Student: One residue stands out on the target, the Hpt domain-containing protein from Pseudaminobacter arsenicus: a helix histidine, of the kind that takes up phosphate in Hpt signalling relays. The binder is a nanobody whose three CDR loops surround it. Here are the starting sequences.
Target: MAASWQHDRKFKISSDPFSPLRLRFLTRCRDHLATLKAVKHSGGALAATDDALVRTVHSLSGAGGTFGFHELSERAYRLETLLLAETKADPVELGAALDALIQQIEIVLE
Starting binder: QVQLVETGGGLVQPGGSLRLSCTASGFTRGILMATWYRQAPGKQRELVAVIDGYDDSTNYTDSVRGRFTISRDNTKNMVYLQMNSLKPEDTAVYYCNVGGARSWGQGTQVTVSS

In silico complex, binder last:
Amino acid sequence: MAASWQHDRKFKISSDPFSPLRLRFLTRCRDHLATLKAVKHSGGALAATDDALVRTVHSLSGAGGTFGFHELSERAYRLETLLLAETKADPVELGAALDALIQQIEIVLE
Amino acid sequence: QVQLVETGGGLVQPGGSLRLSCTASGFTRGILMATWYRQAPGKQRELVAVIDGYDDSTNYTDSVRGRFTISRDNTKNMVYLQMNSLKPEDTAVYYCNVGGARSWGQGTQVTVSS
């Protein structure tokens, strides 16, 4: 009786299309974290022209929101905005935004 | 400010095909994450397809898997949804979203009816 009910519910639950991509995203976040920490060690200002950095941050902003990591998405969006601004961002502000994103990725990965 | 415009909808018979396009204007970077959603009358907006441009991985809701294909063209800031073997239950307004967009477009109506 109980096993039959759980079997039916597991079949319906397995149809969630986000679950596999969310897991891949979380696995990828470990690589993103390492990349962002390397940027932090190299002084941040050089990274403002790095297409790979901007692509990483852009992906975190979109994927974070898509998978329900709203604070992660907001911090990624903030850093992306600073990197894409026509006026060169204040290095202190850029560094603070990078730190905030790193901190949030660490929280998501706990 | 990123603006989204969906096109390509229309009236089609069951079994037919349509190709939806999504143009992201005001966007200066490539599209790295894109989704298609749909909303049928009286229902909540639901996810249809997602592509992660980081590694081009995709997924779909079960009701469209094998029939719909999401793709993107970063050189044109375009996202596509190829819809084959359309069914009446696919009738909805279809919306795209891309990373960085903070609002929805107007959507494009897809109607599958005999």

Tutor: That histidine is H58, and we number both chains sequentially as shown, not by an antibody scheme. Around it lie small residues (S59, S61, G62, A63), a greasy patch (F18, L21, F67) and a basic group (R24, R28, R55, with H32). In the starting model, the binder's F27, G30 and L32 from CDR1 meet H58, while its CDR2 covers the basic side. Structures and outcomes alike are computed, not measured: each effect comes from comparing how a structure prediction model rates the interfaces. Whether any design really binds is unknown.

Student: Trial 1 puts V50R and D55Q into CDR2 together. The binder's V50 packs against the target's L21, and D55 forms salt bridges with R24 and R28. May I ask whether this variant is predicted to bind less or more avidly than the template?

Tutor: Less avidly, by prediction, so the template stays as it is. Neither R50 nor Q55 settles into a reliable position. A likely reason is charge: R50 brings one to a greasy spot, and Q55 gives up the one that paired with the arginines. The two changes come together, so the blame can't be divided.

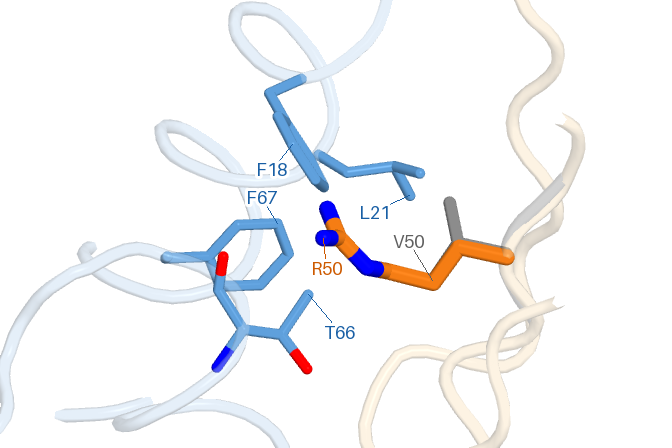
V50R beside the target's F18, L21, T66 and F67, with the old side chain gray, the new one orange and the target's residues blue; the variant is laid onto the earlier design's pose. Here and below, any dashes link polar atoms that lie close in one sampled model; the text counts only contacts that most of the models share.

Student: Trial 2 combines R29W in CDR1 with D52N in CDR2. R29 has a salt bridge with the target's D51 and lies against V54 and L84; D52 has a salt bridge with R28. If both were made, would you call the predicted result a stronger or weaker binder?

Tutor: Weaker, according to the model, and the template is unchanged. Neither new side chain is placed with confidence. W29 and N52 are both uncharged, so neither can rebuild the salt bridge it replaces, which probably contributes. How much each substitution costs remains open.

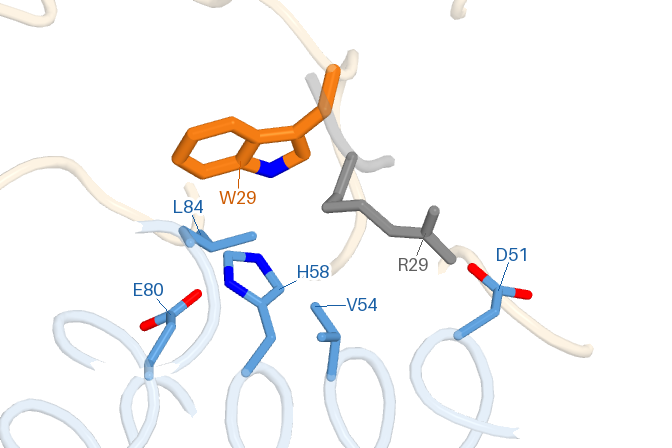
R29W beside the target's D51, V54, H58, E80 and L84.

Student: Trial 3 pairs R29K with G99L. R29 has the same contacts as before, with D51, V54 and L84. G99, in CDR3, only grazes H58 and G62. State whether the pair is predicted to be favourable or unfavourable for binding.

Tutor: Unfavourable, in the prediction; we keep the template. Again neither new residue has a dependable position. Lysine keeps the positive charge, so lost charge can't be the explanation here. L99 adds bulk where there was no side chain, but the contacts don't show which substitution does the harm.

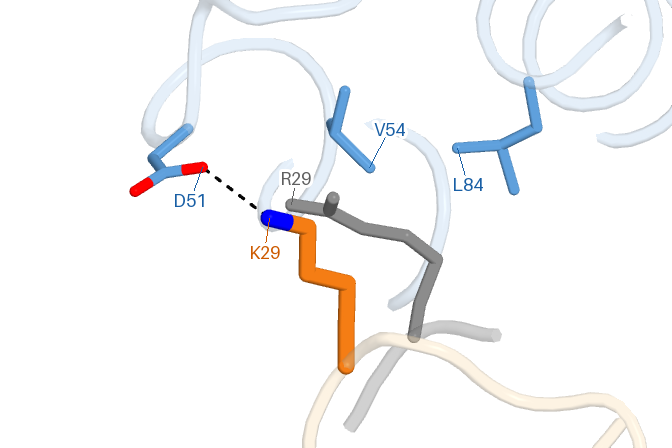
R29K beside the target's D51, V54 and L84.

Student: Trial 4 makes Y54W and T58I, both in CDR2. Y54 packs against the target's R28 and H32, and T58 comes only lightly near L21. With respect to the target, is this variant predicted to bind more tightly than the template?

Tutor: Yes, it is predicted to bind more tightly, and both substitutions are carried forward. W54 still covers R28 and H32 and now reaches R55 and S59 as well. I58 stays as lightly placed near L21 as T58 was. Elsewhere, the binder's R102 gains hydrogen bonds to S61 and to the backbone of S73. The larger aromatic surface of W54 is a plausible source of the gain, though this trial alone can't separate it from T58I.

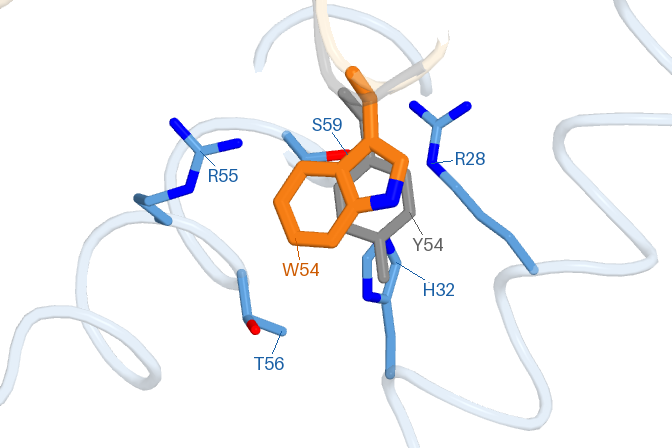
Y54W beside the target's R28, H32, R55, T56 and S59.

Student: Trial 5 is N59L, at the end of CDR2. N59's side chain hydrogen-bonds to the backbone of the target's P17, and it packs against F18 and L21. Pick the right word for the variant's predicted binding: stronger or weaker?

Tutor: Weaker, by prediction, so N59 stays in the template. L59 keeps its packing on F18 and L21 but has no hydrogen bond to P17. That is the visible difference, yet one variant doesn't prove it is the cause.

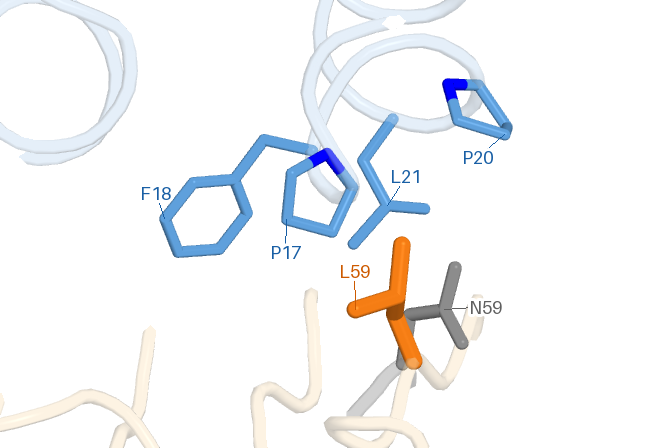
N59L beside the target's P17, F18, P20 and L21.

Student: Trial 6 joins V50S to N59W. In the current template V50 packs against F18 and L21, while N59 holds the P17 backbone and touches the same two residues. Gain, loss or no change in predicted binding?

Tutor: Loss, and a large one in the prediction. The template stands. Neither S50 nor W59 finds a trustworthy place. S50 is smaller and more polar than the valine that met the greasy patch, and W59 is far bulkier than asparagine. Either could hurt, and the trial doesn't tell them apart.

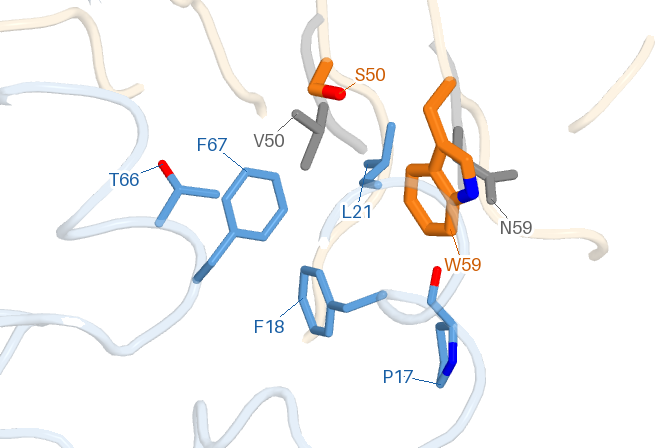
V50S and N59W beside the target's P17, F18, L21, T66 and F67.

Student: Trial 7 tries N59Y alone. The old residue is the same N59, bonded to the P17 backbone and packed on F18 and L21. May I ask whether this variant is predicted to bind less or more avidly than the template?

Tutor: Less avidly, the model suggests, and N59 remains. Y59 keeps the hydrogen bond to the P17 backbone and the contact with L21, but not the one with F18. Farther off, the binder's L32 no longer packs on S59, and D55 loses its salt bridge with R24. So keeping the hydrogen bond isn't enough to protect binding here; the extra bulk may be disturbing neighbouring contacts.

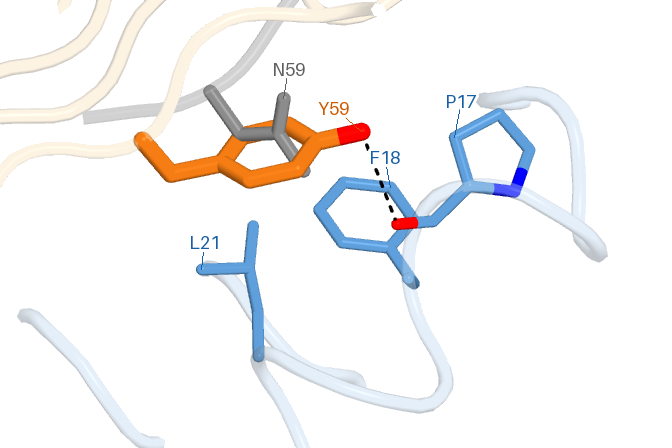
N59Y beside the target's P17, F18 and L21.

Student: Trial 8 is G30V in CDR1. G30 has only light contact with H58 in the current template. If G30V were made, would you call the predicted result a stronger or weaker binder?

Tutor: Stronger, as predicted, so V30 joins the template. The backbone of V30 now hydrogen-bonds to H58, and neighbouring R29 packs on H58 too. Against that, R102 loses its hydrogen bond to S61. The valine side chain may simply help the loop hold a useful shape, since the new bond to H58 comes from the backbone.

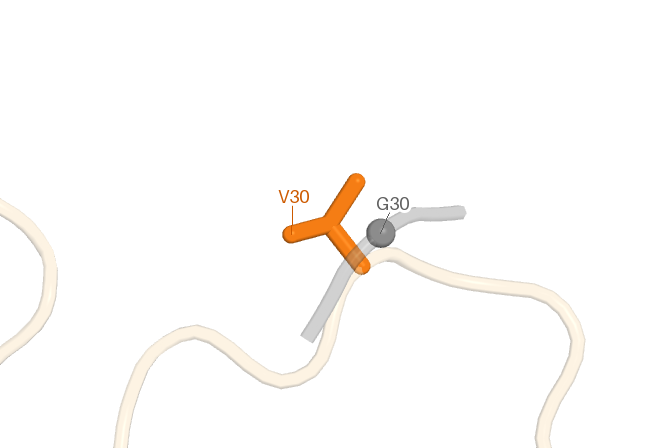
G30V in CDR1, with no target residue close enough to be drawn.

Student: Trial 9 returns to CDR2 with N59G. That removes the side chain that bonds to the P17 backbone and packs on F18 and L21. State whether N59G is predicted to be favourable or unfavourable for binding.

Tutor: Favourable, and by a large margin in the prediction. G59 enters the template. It only brushes F18 and L21, and the hydrogen bond to P17 is gone, while R102 regains its bond to S61. So that P17 bond isn't essential in the model. L59 and Y59 were both worse than asparagine, and the smallest residue is best, so this spot probably prefers little bulk. The listed contacts alone don't account for so large a gain.

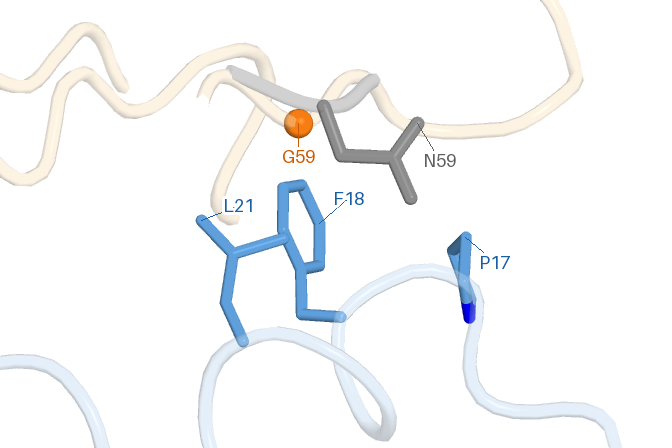
N59G beside the target's P17, F18 and L21.

Student: Trial 10 is L32A in CDR1. L32 packs against the target's H58 and S59. With respect to the target, is the L32A variant predicted to bind more tightly than the template?

Tutor: No, predicted binding is essentially unchanged, and L32 stays. A32 still meets H58 but not S59. Two CDR2 contacts also go: V50 with T66, and S57 with L21. The smaller side chain gives up some contact, apparently at little cost.

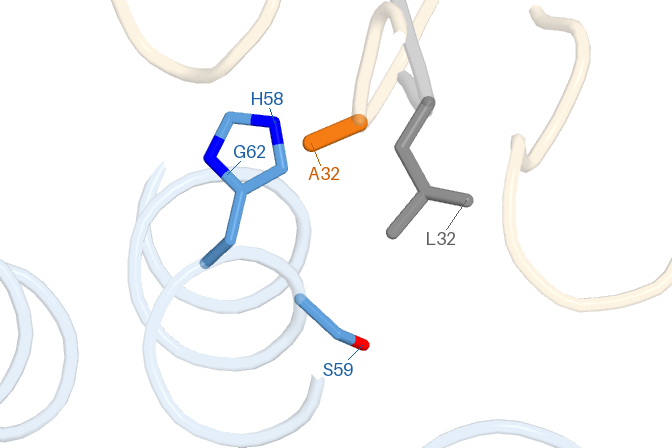
L32A beside the target's H58, S59 and G62.

Student: Trial 11 is S57A in CDR2, where S57 lies against the target's L21. Pick the right word for its predicted binding: stronger or weaker?

Tutor: Neither; the two are predicted to be about equal, so S57 is kept. A57 touches L21 and also R24. Serine and alanine are close in size, which fits such a small effect.

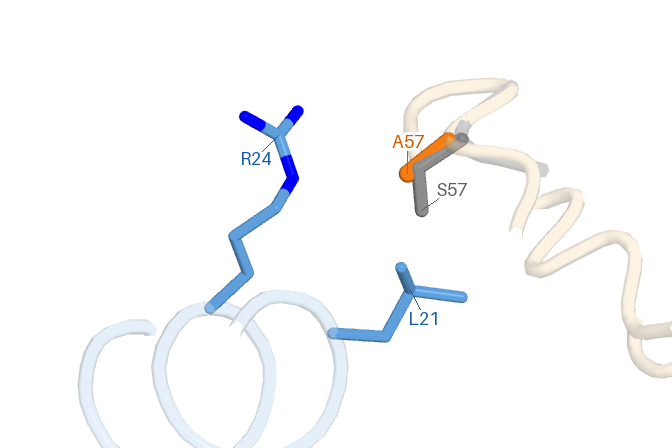
S57A beside the target's L21 and R24.

Student: Trial 12 is G99E in CDR3. G99 has no side chain and skims H58 and G62. Gain, loss or no change in predicted binding?

Tutor: Loss, in the prediction, and the template keeps G99. E99 does pack against H58, but three CDR1 contacts with that histidine disappear: the packing of F27 and L32, and the backbone hydrogen bond of V30. The added side chain probably crowds them out.

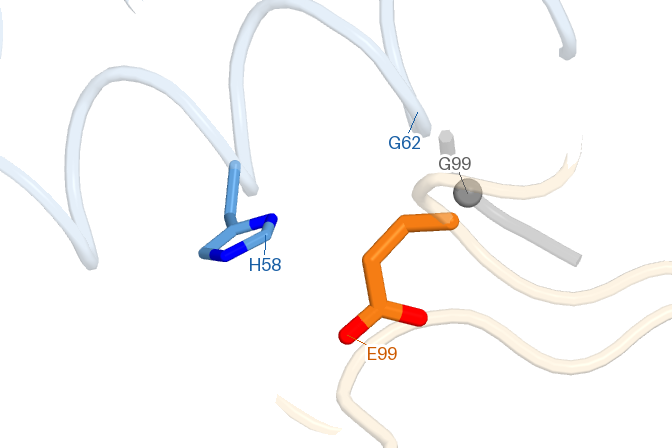
G99E beside the target's H58 and G62.

Student: Trial 13 is M33I in CDR1. M33 packs on the target's G62, A63, T66 and F67. May I ask whether the variant is predicted to bind less or more avidly than the template?

Tutor: Equally avidly, as far as the model can tell, and M33 stays. I33 keeps G62, A63 and T66 and loses only F67. Both side chains are greasy, so the exchange is probably a mild one.

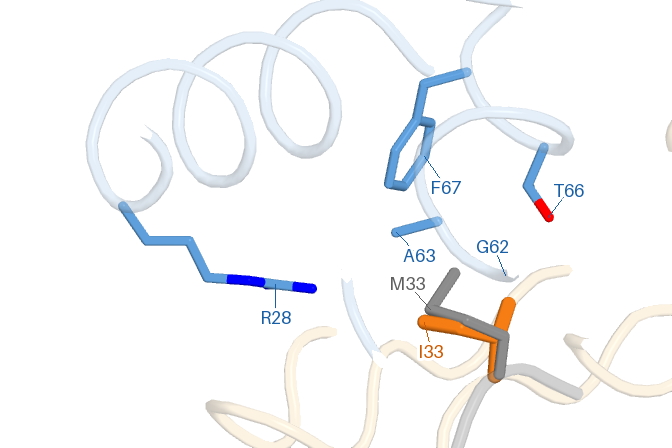
M33I beside the target's R28, G62, A63, T66 and F67.

Student: Trial 14 makes F27I and L32A together in CDR1. F27 packs on H58, and L32 on H58 and S59. If both were made, would you call the predicted result a stronger or weaker binder?

Tutor: Neither; it is predicted to be comparable to before, and the template is unchanged. I27 has no lasting contact with the target, and A32 keeps only H58. V50 again loses T66, and S57 loses L21. L32A alone was also neutral, so adding F27I seems to cost little, even though an aromatic contact with H58 is lost.

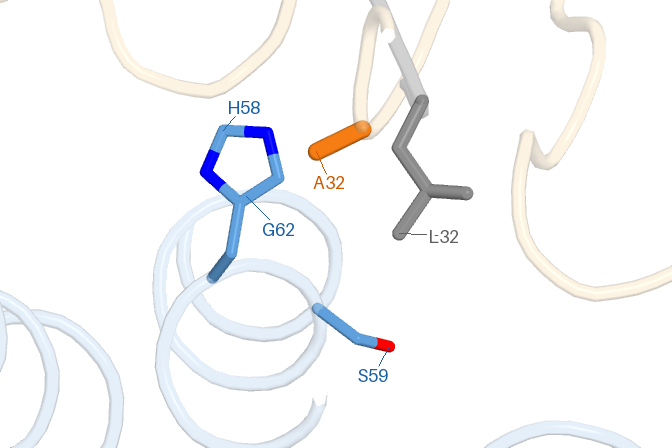
L32A, from the F27I and L32A pair, beside the target's H58, S59 and G62.

Student: Trial 15 is W54Y in CDR2. W54 packs against R28, H32, R55 and S59. State whether W54Y is predicted to be favourable or unfavourable for binding.

Tutor: Unfavourable, by prediction, so W54 stays. Y54 still covers R28 and H32 but no longer reaches R55 or S59. With position 54 changed on its own, this supports the idea that the tryptophan's larger aromatic surface matters.

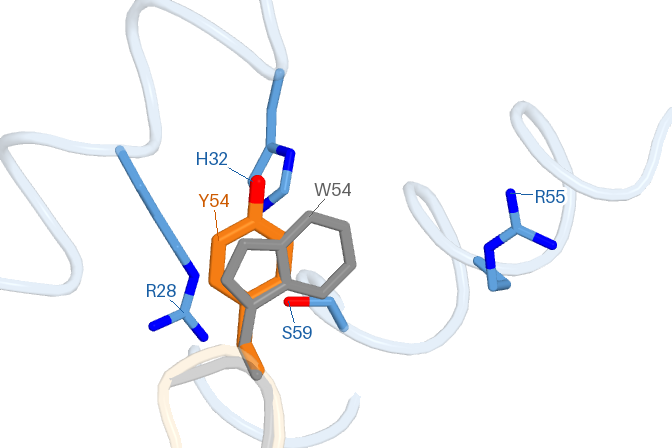
W54Y beside the target's R28, H32, R55 and S59.

Student: Trial 16 is W54E, at the same spot, with the same four target residues under W54. With respect to the target, is this variant predicted to bind more tightly than the template?

Tutor: No, binding is predicted to be weaker, and W54 is retained. E54 packs only on R28 and hydrogen-bonds to S59, while the binder's D62 picks up a contact with P17. A negative charge might seem to suit this basic neighbourhood, but the model shows no salt bridge from E54. Losing the broad aromatic surface probably costs more.

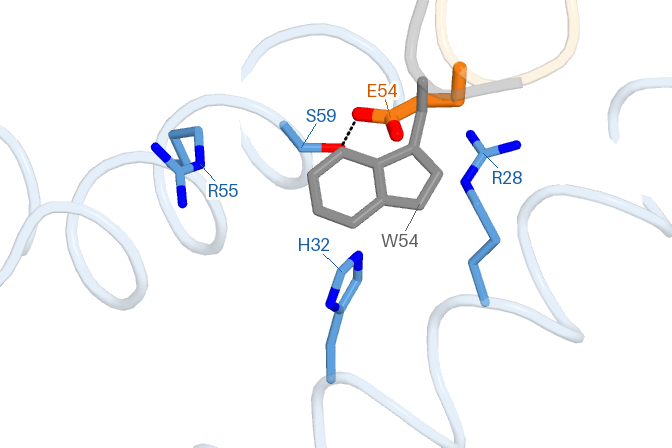
W54E beside the target's R28, H32, R55 and S59.

Student: So which design comes out on top overall?

Tutor: The template as it stands after N59G. It carries G30V, Y54W, T58I and N59G, and is predicted to be far better than the starting design.
Final binder: QVQLVETGGGLVQPGGSLRLSCTASGFTRVILMATWYRQAPGKQRELVAVIDGWDDSIGYTDSVRGRFTISRDNTKNMVYLQMNSLKPEDTAVYYCNVGGARSWGQGTQVTVSS

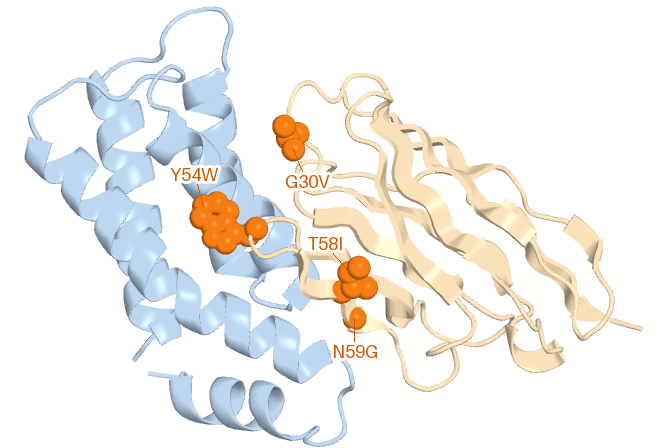
The whole final complex, target pale blue and binder pale orange, with the side chains that differ from the start as orange spheres.

Student: What does this target want from a binder, then?

Tutor: The predictions favor a large aromatic at position 54, lying over R28, H32, R55 and S59; tryptophan does better there than tyrosine or glutamate. They favor almost no side chain at 59, where glycine beats asparagine, and leucine and tyrosine are worse still. At 30, valine is preferred to glycine, with the backbone bonding to H58.

Student: And the positions that keep their original residues?

Tutor: V50 offers a small greasy side chain to F18, L21 and T66. D52 pairs with R28, and R29 packs on H58 and L84. Changes at all three were predicted to hurt, but only in pairs, so that advice is tentative. R102 is untested, yet its salt bridge with E74 and its bonds to S61 and S73 argue for leaving it alone. Positions 32, 33 and 57 tolerate the modest swaps tried, and 27 seems to as well.

Student: What should a designer avoid?

Tutor: Bulk at 59, and probably any side chain at 99: glutamate hurts there alone, and leucine was worse alongside R29K. It also seems wise not to put charge or polarity at 50, or to give up the acid at 52. T58I came in only with Y54W, so its own share is unknown.